# Mutating a helical minibinder against SH3 domain-binding glutamic acid-rich-like protein 1

The target is SH3 domain-binding glutamic acid-rich-like protein 1.

Target sequence: MGPSLPSHPGHAPFSGRLRPLLAPSHAHPPQSLHQPPRMGIKVYIASSSCSTAMKKQQQDVLGFLEANKIEFEEIDIAANEENRKWMRENVPKESRPATGNPLPPRIFNDSRYLGDYEAFFEARENNAVYAFLGLTAPPGSKEAEALAKQQA

Starting binder: SERRRRRILRWLERRIRFLKRLINPVIQFLLRFQRQYPNAQQNPIYQRYQRFLQALLQIKVRYKRRYRRLA

Modelled complex:
């Protein structure tokens, strides 16, 4: 998986800098001087024609983001056919229902699919919502505390 | 059939616990990566591990759904 217990032979076989190890020079952001472009959390929801369970799930997601002051954009599929089509096309096939169309809530960071309500709930149960969202856990959060304990 | 059902439920419980143990290090890696690299989300290594996290969470959800159906 990731590295768990790397056992290295003792010291590096190289010393000094090597030209072939230099990464490509694409890391320079020429147009951004102060901050990188924002990657935005988007939550696809249905404001109408949804079950009571779906309403509760949407509220649980949105309420958590609001309570933790996480910036996000709410995208309503009931109000806009283009939003509905985009969501359906951008949920990965393995995350789609066996029949019918995927239902909200669906969470994206920009165009990258993050998960549905149950994945969000699981991330929250694991103190991992920030990692799940691709965000840095703020100091004092449960995630930051769990990370500090693991490094100790 | 009750014996078989309980066996399946225990198997699911073990799978869910295993996934939790696997998910936690992936989360820790992603969080550390973000602190070290200002454009982490654009990095292919980060993206691969985040997709892996998403997949692990979805698998855990499928096992939990199956557990609820049998329980």
């Amino acid at each position: 998986m990731g590295p768990s217990l790397p056992s290295h032979p003792g010291h590096a076989p190289f010393s000094g800098r090597l030209r072939p190890l230099l990464a490509p020079s694409h890391a320079h952001p020429p147009q951004s001087l102060h901050q990188p472009p924002r990657m935005g959390i988007k939550v696809y929801i249905a404001s109408s024609s949804c079950s009571t369970a779906m309403k509760k799930q949407q509220q649980d997601v949105l309420g958590f983001l609001e309570a933790n002051k996480i910036e996000f954009e709410e995208i309503d599929i009931a109000a806009n056919e283009e939003n509905r089509k985009w969501m359906r096309e951008n949920v990965p096939k393995e995350s789609r229902p066996a029949t019918g169309n995927p239902l909200p809530p669906r969470i994206f960071n920009d165009s990258r699919y993050l998960g549905d309500y149950e994945a969000f709930f699981e991330a929250r149960e694991n103190n991992a919502v920030y990692a799940f969202l691709g965000l840095t856990a703020p100091p004092g959060s449960k995630e930051a505390e769990a990370l500090a304990k693991q490094q100790a | 059939s009750e014996r078989r059902r309980r066996r399946i439920l225990r198997w699911l419980e073990r799978r869910i616990r295993f996934l939790k143990r696997l998910i936690n290090p992936v989360i820790q890696f992603l969080l550390r990566f973000q602190r070290q690299y200002p454009n982490a989300q654009q990095n292919p290594i980060y993206q691969r591990y985040q997709r892996f996290l998403q997949a692990l969470l979805q698998i855990k959800v499928r096992y939990k759904r199956r557990y609820r159906r049998l329980a």

All structures and outcomes here are computed predictions, and none has been tested experimentally.

## The binder's helices and connecting loop

What does Y49N do in binder helix 2? The starting design has no reliable placement on the target, so Y49 has no assignable contacts.

Prediction: Trading the aromatic ring for a small amide is predicted to be neutral. The placement remains uncertain, and the starting design stays the running best.

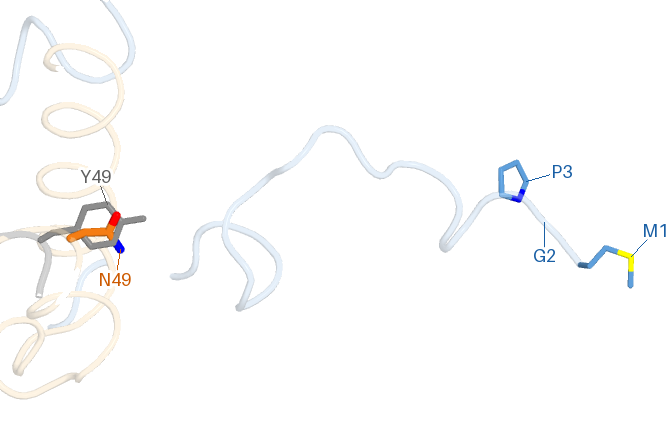
Binder Y49N near target M1, G2 and P3, with the old side chain gray, the new one orange and target residues blue. Here and below, any dashes link polar atoms that lie close in one sampled model; the text goes by what most predictions agree on, which may be fewer bonds.

How does Q41R+R62H fare? It adds a positive charge in the binder's loop and largely removes one from helix 2, at positions with no established partners.

Prediction: This variant is predicted to bind worse. It has no dependable pose either, so contacts cannot explain the decline.

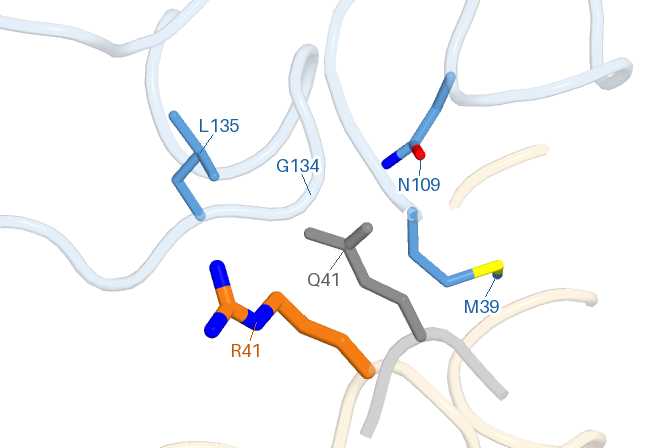
Binder Q41R near target M39, N109, G134 and L135.

What happens when Q28E+K64V+R65D makes the binder less positive? Q28 lies in helix 1 and the other two in helix 2, all with unknown contacts.

Prediction: The combination is predicted to be deleterious. The binder still does not settle, and no single mutation can be blamed.

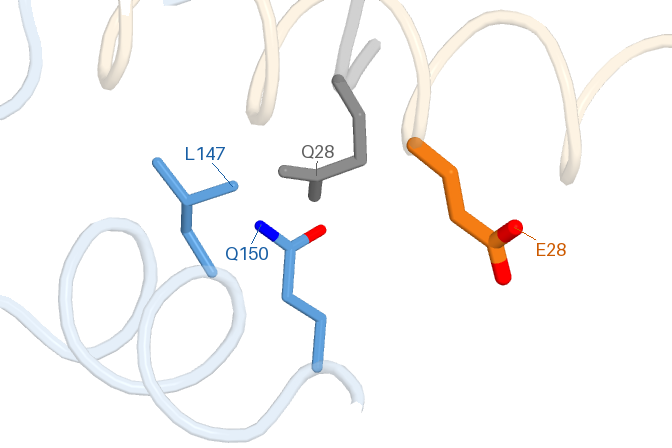
Binder Q28E near target L147 and Q150.

What about Y49F, which keeps the ring of this helix 2 tyrosine, still without known partners, and removes its hydroxyl?

Prediction: The variant is predicted to bind about as well as the running best. Neither asparagine nor phenylalanine here yields a reliable pose.

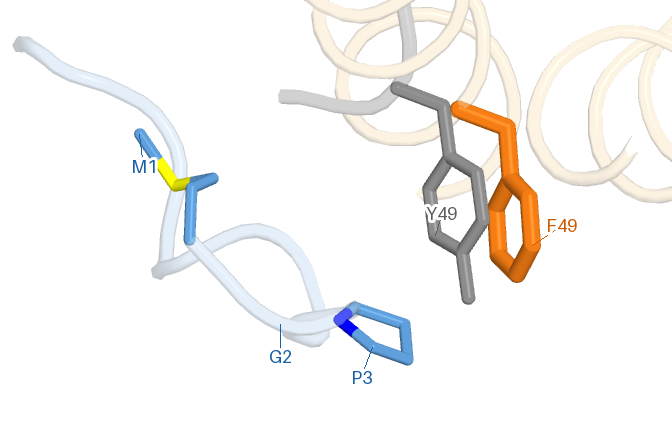
Binder Y49F near target M1, G2 and P3.

What is the effect of I27Y? It replaces a branched aliphatic residue in helix 1, whose contacts are undefined, with a large aromatic one.

Prediction: Tyrosine is predicted to bind worse. With the arrangement still uncertain, there is no contact to account for this.

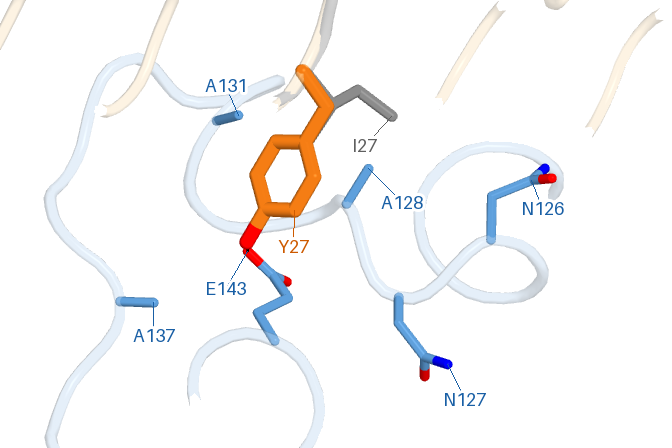
Binder I27Y near target N126, A128, A131 and E143.

How does flexible methionine compare with leucine in L53M? This helix 2 position has no assigned partner.

Prediction: The swap is predicted to be neutral. It preserves hydrophobic character and leaves the pose unresolved.

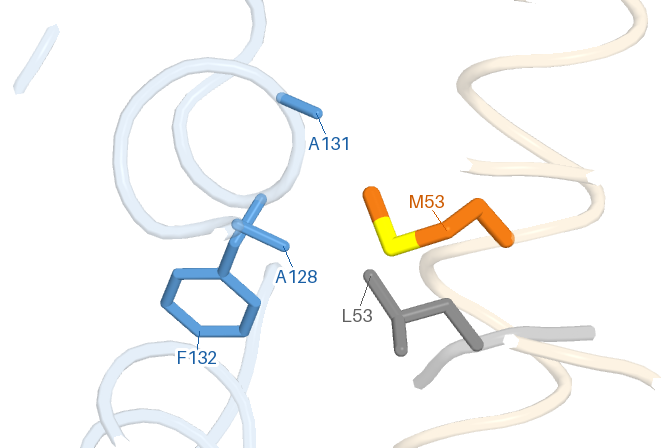
Binder L53M near target A128, A131 and F132.

What follows from Q34L+Q58N+R62K, a hydrophobic substitution in helix 1 with two conservative ones in helix 2? None of the old residues has trustworthy contacts.

Prediction: Together they are predicted to be neutral, and no clear interface emerges.

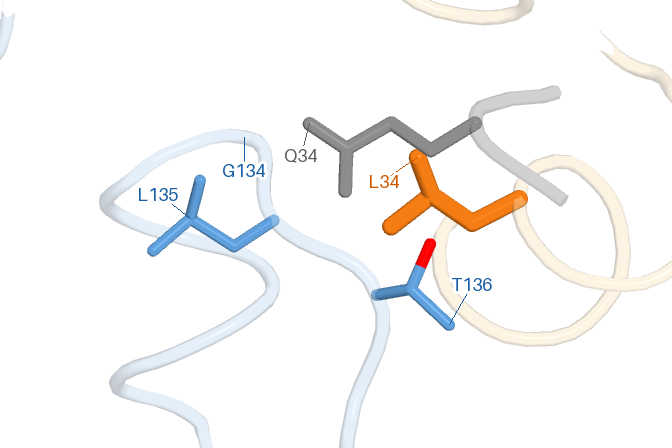
Binder Q34L near target G134, L135 and T136.

## Binder helix 1 and the tail of helix 2

How does L22Y+Q34F+R68M fare? It puts two aromatic rings on helix 1 and removes a charge from the end of helix 2, again where contacts are unknown.

Prediction: The variant is predicted to bind worse than the starting design, still the running best. Its uncertain placement offers no explanation.

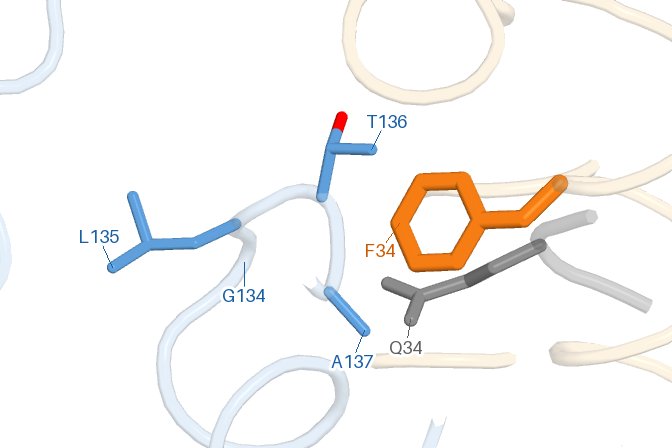
Binder Q34F near target G134, L135, T136 and A137.

What does I27L do? The helix 1 isoleucine, with no defined contacts, gives way to an isomer that branches one carbon farther from the backbone.

Prediction: This variant is predicted to bind far better and becomes the running best. The binder now adopts a well-defined pose, with L27 resting against target A128. Leucine may fit that small hydrophobic surface better than either isoleucine or bulky tyrosine, and it also favors helix formation. One contact alone hardly explains so large a change.

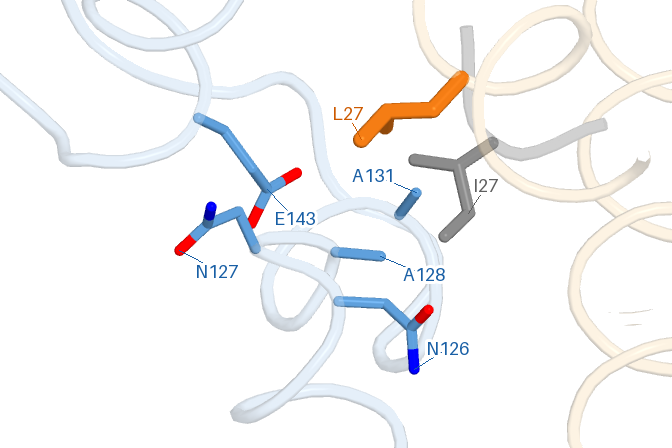
Binder I27L near target N126, A128, A131 and E143.

What is the effect of Q28D+R32S+K64M? In the running best, binder Q28 and R32 lie against target Q150 and L147, respectively, while binder K64 forms a salt bridge with target E122.

Prediction: The combination is predicted to be strongly deleterious. The binder moves to a different pose. D28 forms a salt bridge with target R84 and touches G100 and N101, S32 hydrogen-bonds to R84, and M64 meets target Y117, E118 and F121. These contacts apparently fail to make up for the earlier arrangement.

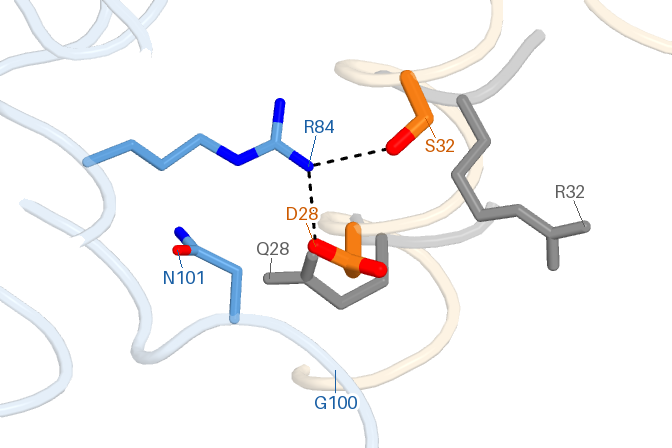
Binder Q28D+R32S near target R84, G100 and N101, with the old binder superimposed on the new pose.

What happens with the hydrophobic set I23F+K64V+R68W? Binder I23 touches target N126, while binder K64 and R68 pair with target E122 and E118.

Prediction: The variant is predicted to bind much worse, and its pose is no longer reliable. Neither valine nor tryptophan can form a salt bridge with glutamate, a likely cause, although the ring at position 23 may contribute.

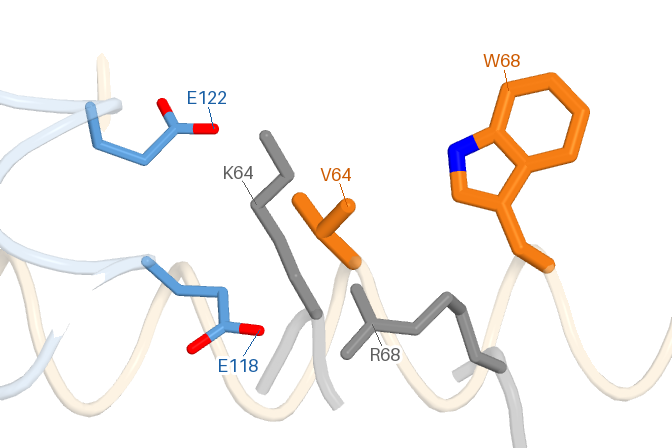
Binder K64V+R68W near target E118 and E122.

How does I23L+K64E compare with the running best? It reshapes the binder residue touching target N126 and reverses the charge of the one paired with target E122.

Prediction: This pair is predicted to be strongly deleterious, leaving the placement uncertain. Repulsion between binder E64 and target E122 is a plausible reason, but I23L is not tested separately.

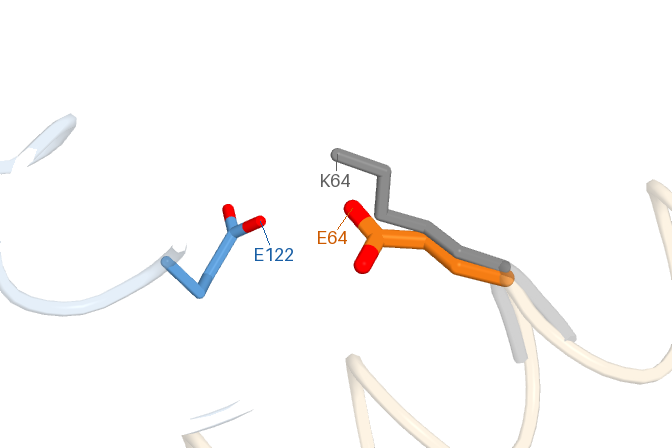
Binder K64E near target E122, with the variant superimposed on the earlier design's pose.

What does R68M do alone? Binder R68 forms a salt bridge with target E118, and methionine offers a long side chain without the charge.

Prediction: The variant is predicted to bind far worse, and the defined pose disappears. Because only one residue changes, this is the clearest evidence that a positive charge here helps hold the binder against the target's acidic helix. The I27L design remains the running best.

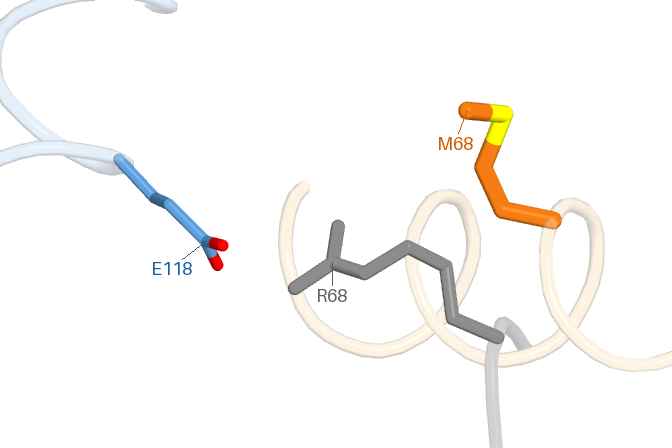
Binder R68M near target E118.

## The middle of binder helix 2

What follows from R51D+Q54R? Binder R51 presses against target R112, which carries the same charge. Binder Q54 hydrogen-bonds to R112 and to the backbone of target A131 and F132, and also lies against F132.

Prediction: The pair is predicted to be beneficial and joins I27L in the running best. D51 forms a salt bridge with target R112. R54 keeps the backbone hydrogen bonds and the F132 contact and reaches target L114, though its own charge now sits near R112. Turning repulsion into attraction at position 51 probably helps, but the two contributions cannot be separated. Nearby, binder Q58 loses its hydrogen bonds to the backbone of target Y113 and L114.

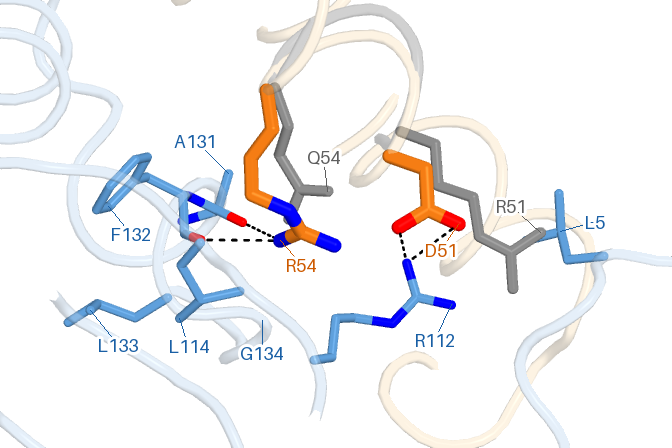
Binder R51D+Q54R near target R112, L114, A131 and F132.

What do the conservative mutations L57I+Q58N+K60R do? Binder L57 contacts target E122, A123 and F132. Binder Q58 only grazes the target, around S95 and Y113 to A119, and binder K60 forms a salt bridge with E122.

Prediction: This variant is predicted to bind better, and all three mutations are carried forward. I57 sits against target A119, A123 and F132, N58 hydrogen-bonds to the backbone of target L114, and R60 retains the salt bridge. Elsewhere, binder K20 gains a hydrogen bond to target N126, L27 reaches target E143 and V61 meets target A119, while binder Q41 and L53 lose contacts. A closer fit along helix 2 may explain the gain, with no one mutation singled out.

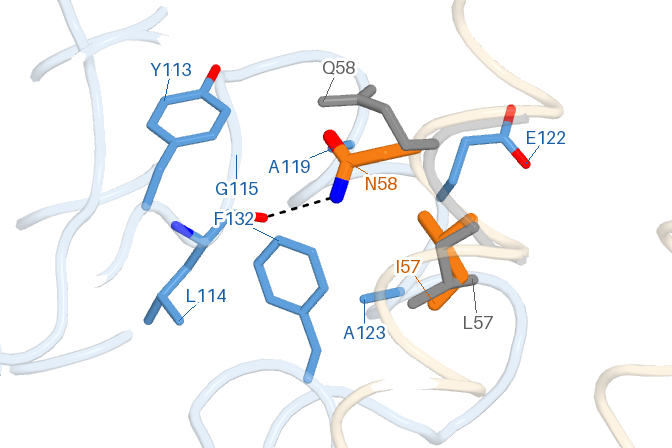
Binder L57I+Q58N near target L114, A119, A123 and F132.

What is the effect of I57Y, which puts an aromatic ring where binder I57 meets target A119, A123 and F132?

Prediction: Tyrosine is predicted to be strongly deleterious. Y57 contacts target E122, A123, N126, A128 and F132 and hydrogen-bonds to N126. However, binder K20 and I23 lose their hold on N126, and L27 loses target E143. The ring seems too large for a site that accommodates leucine or isoleucine, and it may displace helix 1 despite making more contacts itself.

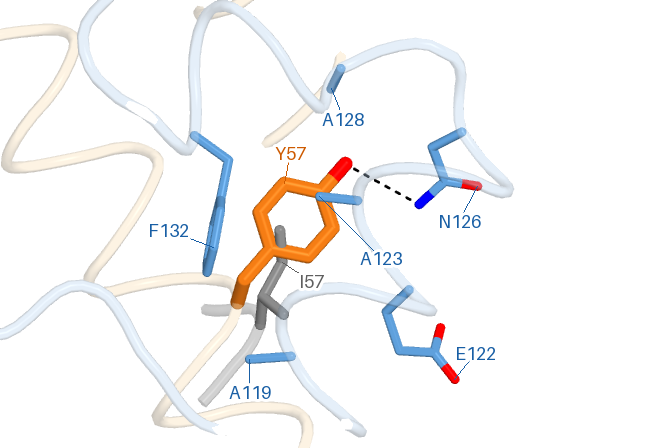
Binder I57Y near target A119, E122, A123, N126, A128 and F132.

## What the target wants from a binder

The best design overall is I27L+R51D+Q54R+L57I+Q58N+K60R. It has a confidently modelled interface and is predicted to bind far better than the start.

Final binder: SERRRRRILRWLERRIRFLKRLINPVLQFLLRFQRQYPNAQQNPIYQRYQDFLRALINIRVRYKRRYRRLA

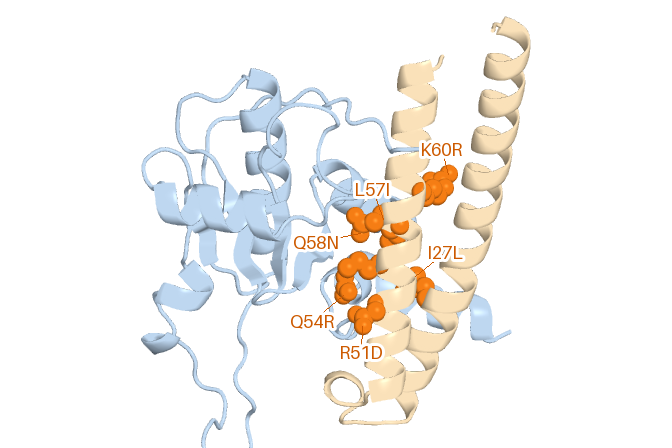
The final complex, with the target pale blue, the binder pale orange and side chains that differ from the start shown as orange spheres.

The predictions favor medium-sized aliphatic side chains against the target's alanine-rich surface: leucine at binder position 27, against A128, and isoleucine at 57, against A119, A123 and F132. Binder I23, L31 and V61 extend this packing.

They also favor matching charges locally. Binder R60 and K64 pair with target E122, R65 with D116 and E118, and R68 with E118, the last having the most direct support. Target R112 appears to prefer an acidic partner at binder position 51. Binder R54 and N58 add hydrogen bonds to the target backbone at F132 and L114, although their benefit is seen only in combinations.

The changes to avoid, by these predictions, are tyrosine at 27 or 57, a return to isoleucine at 27, and loss of the positive charge at 68 or, less certainly, at 64.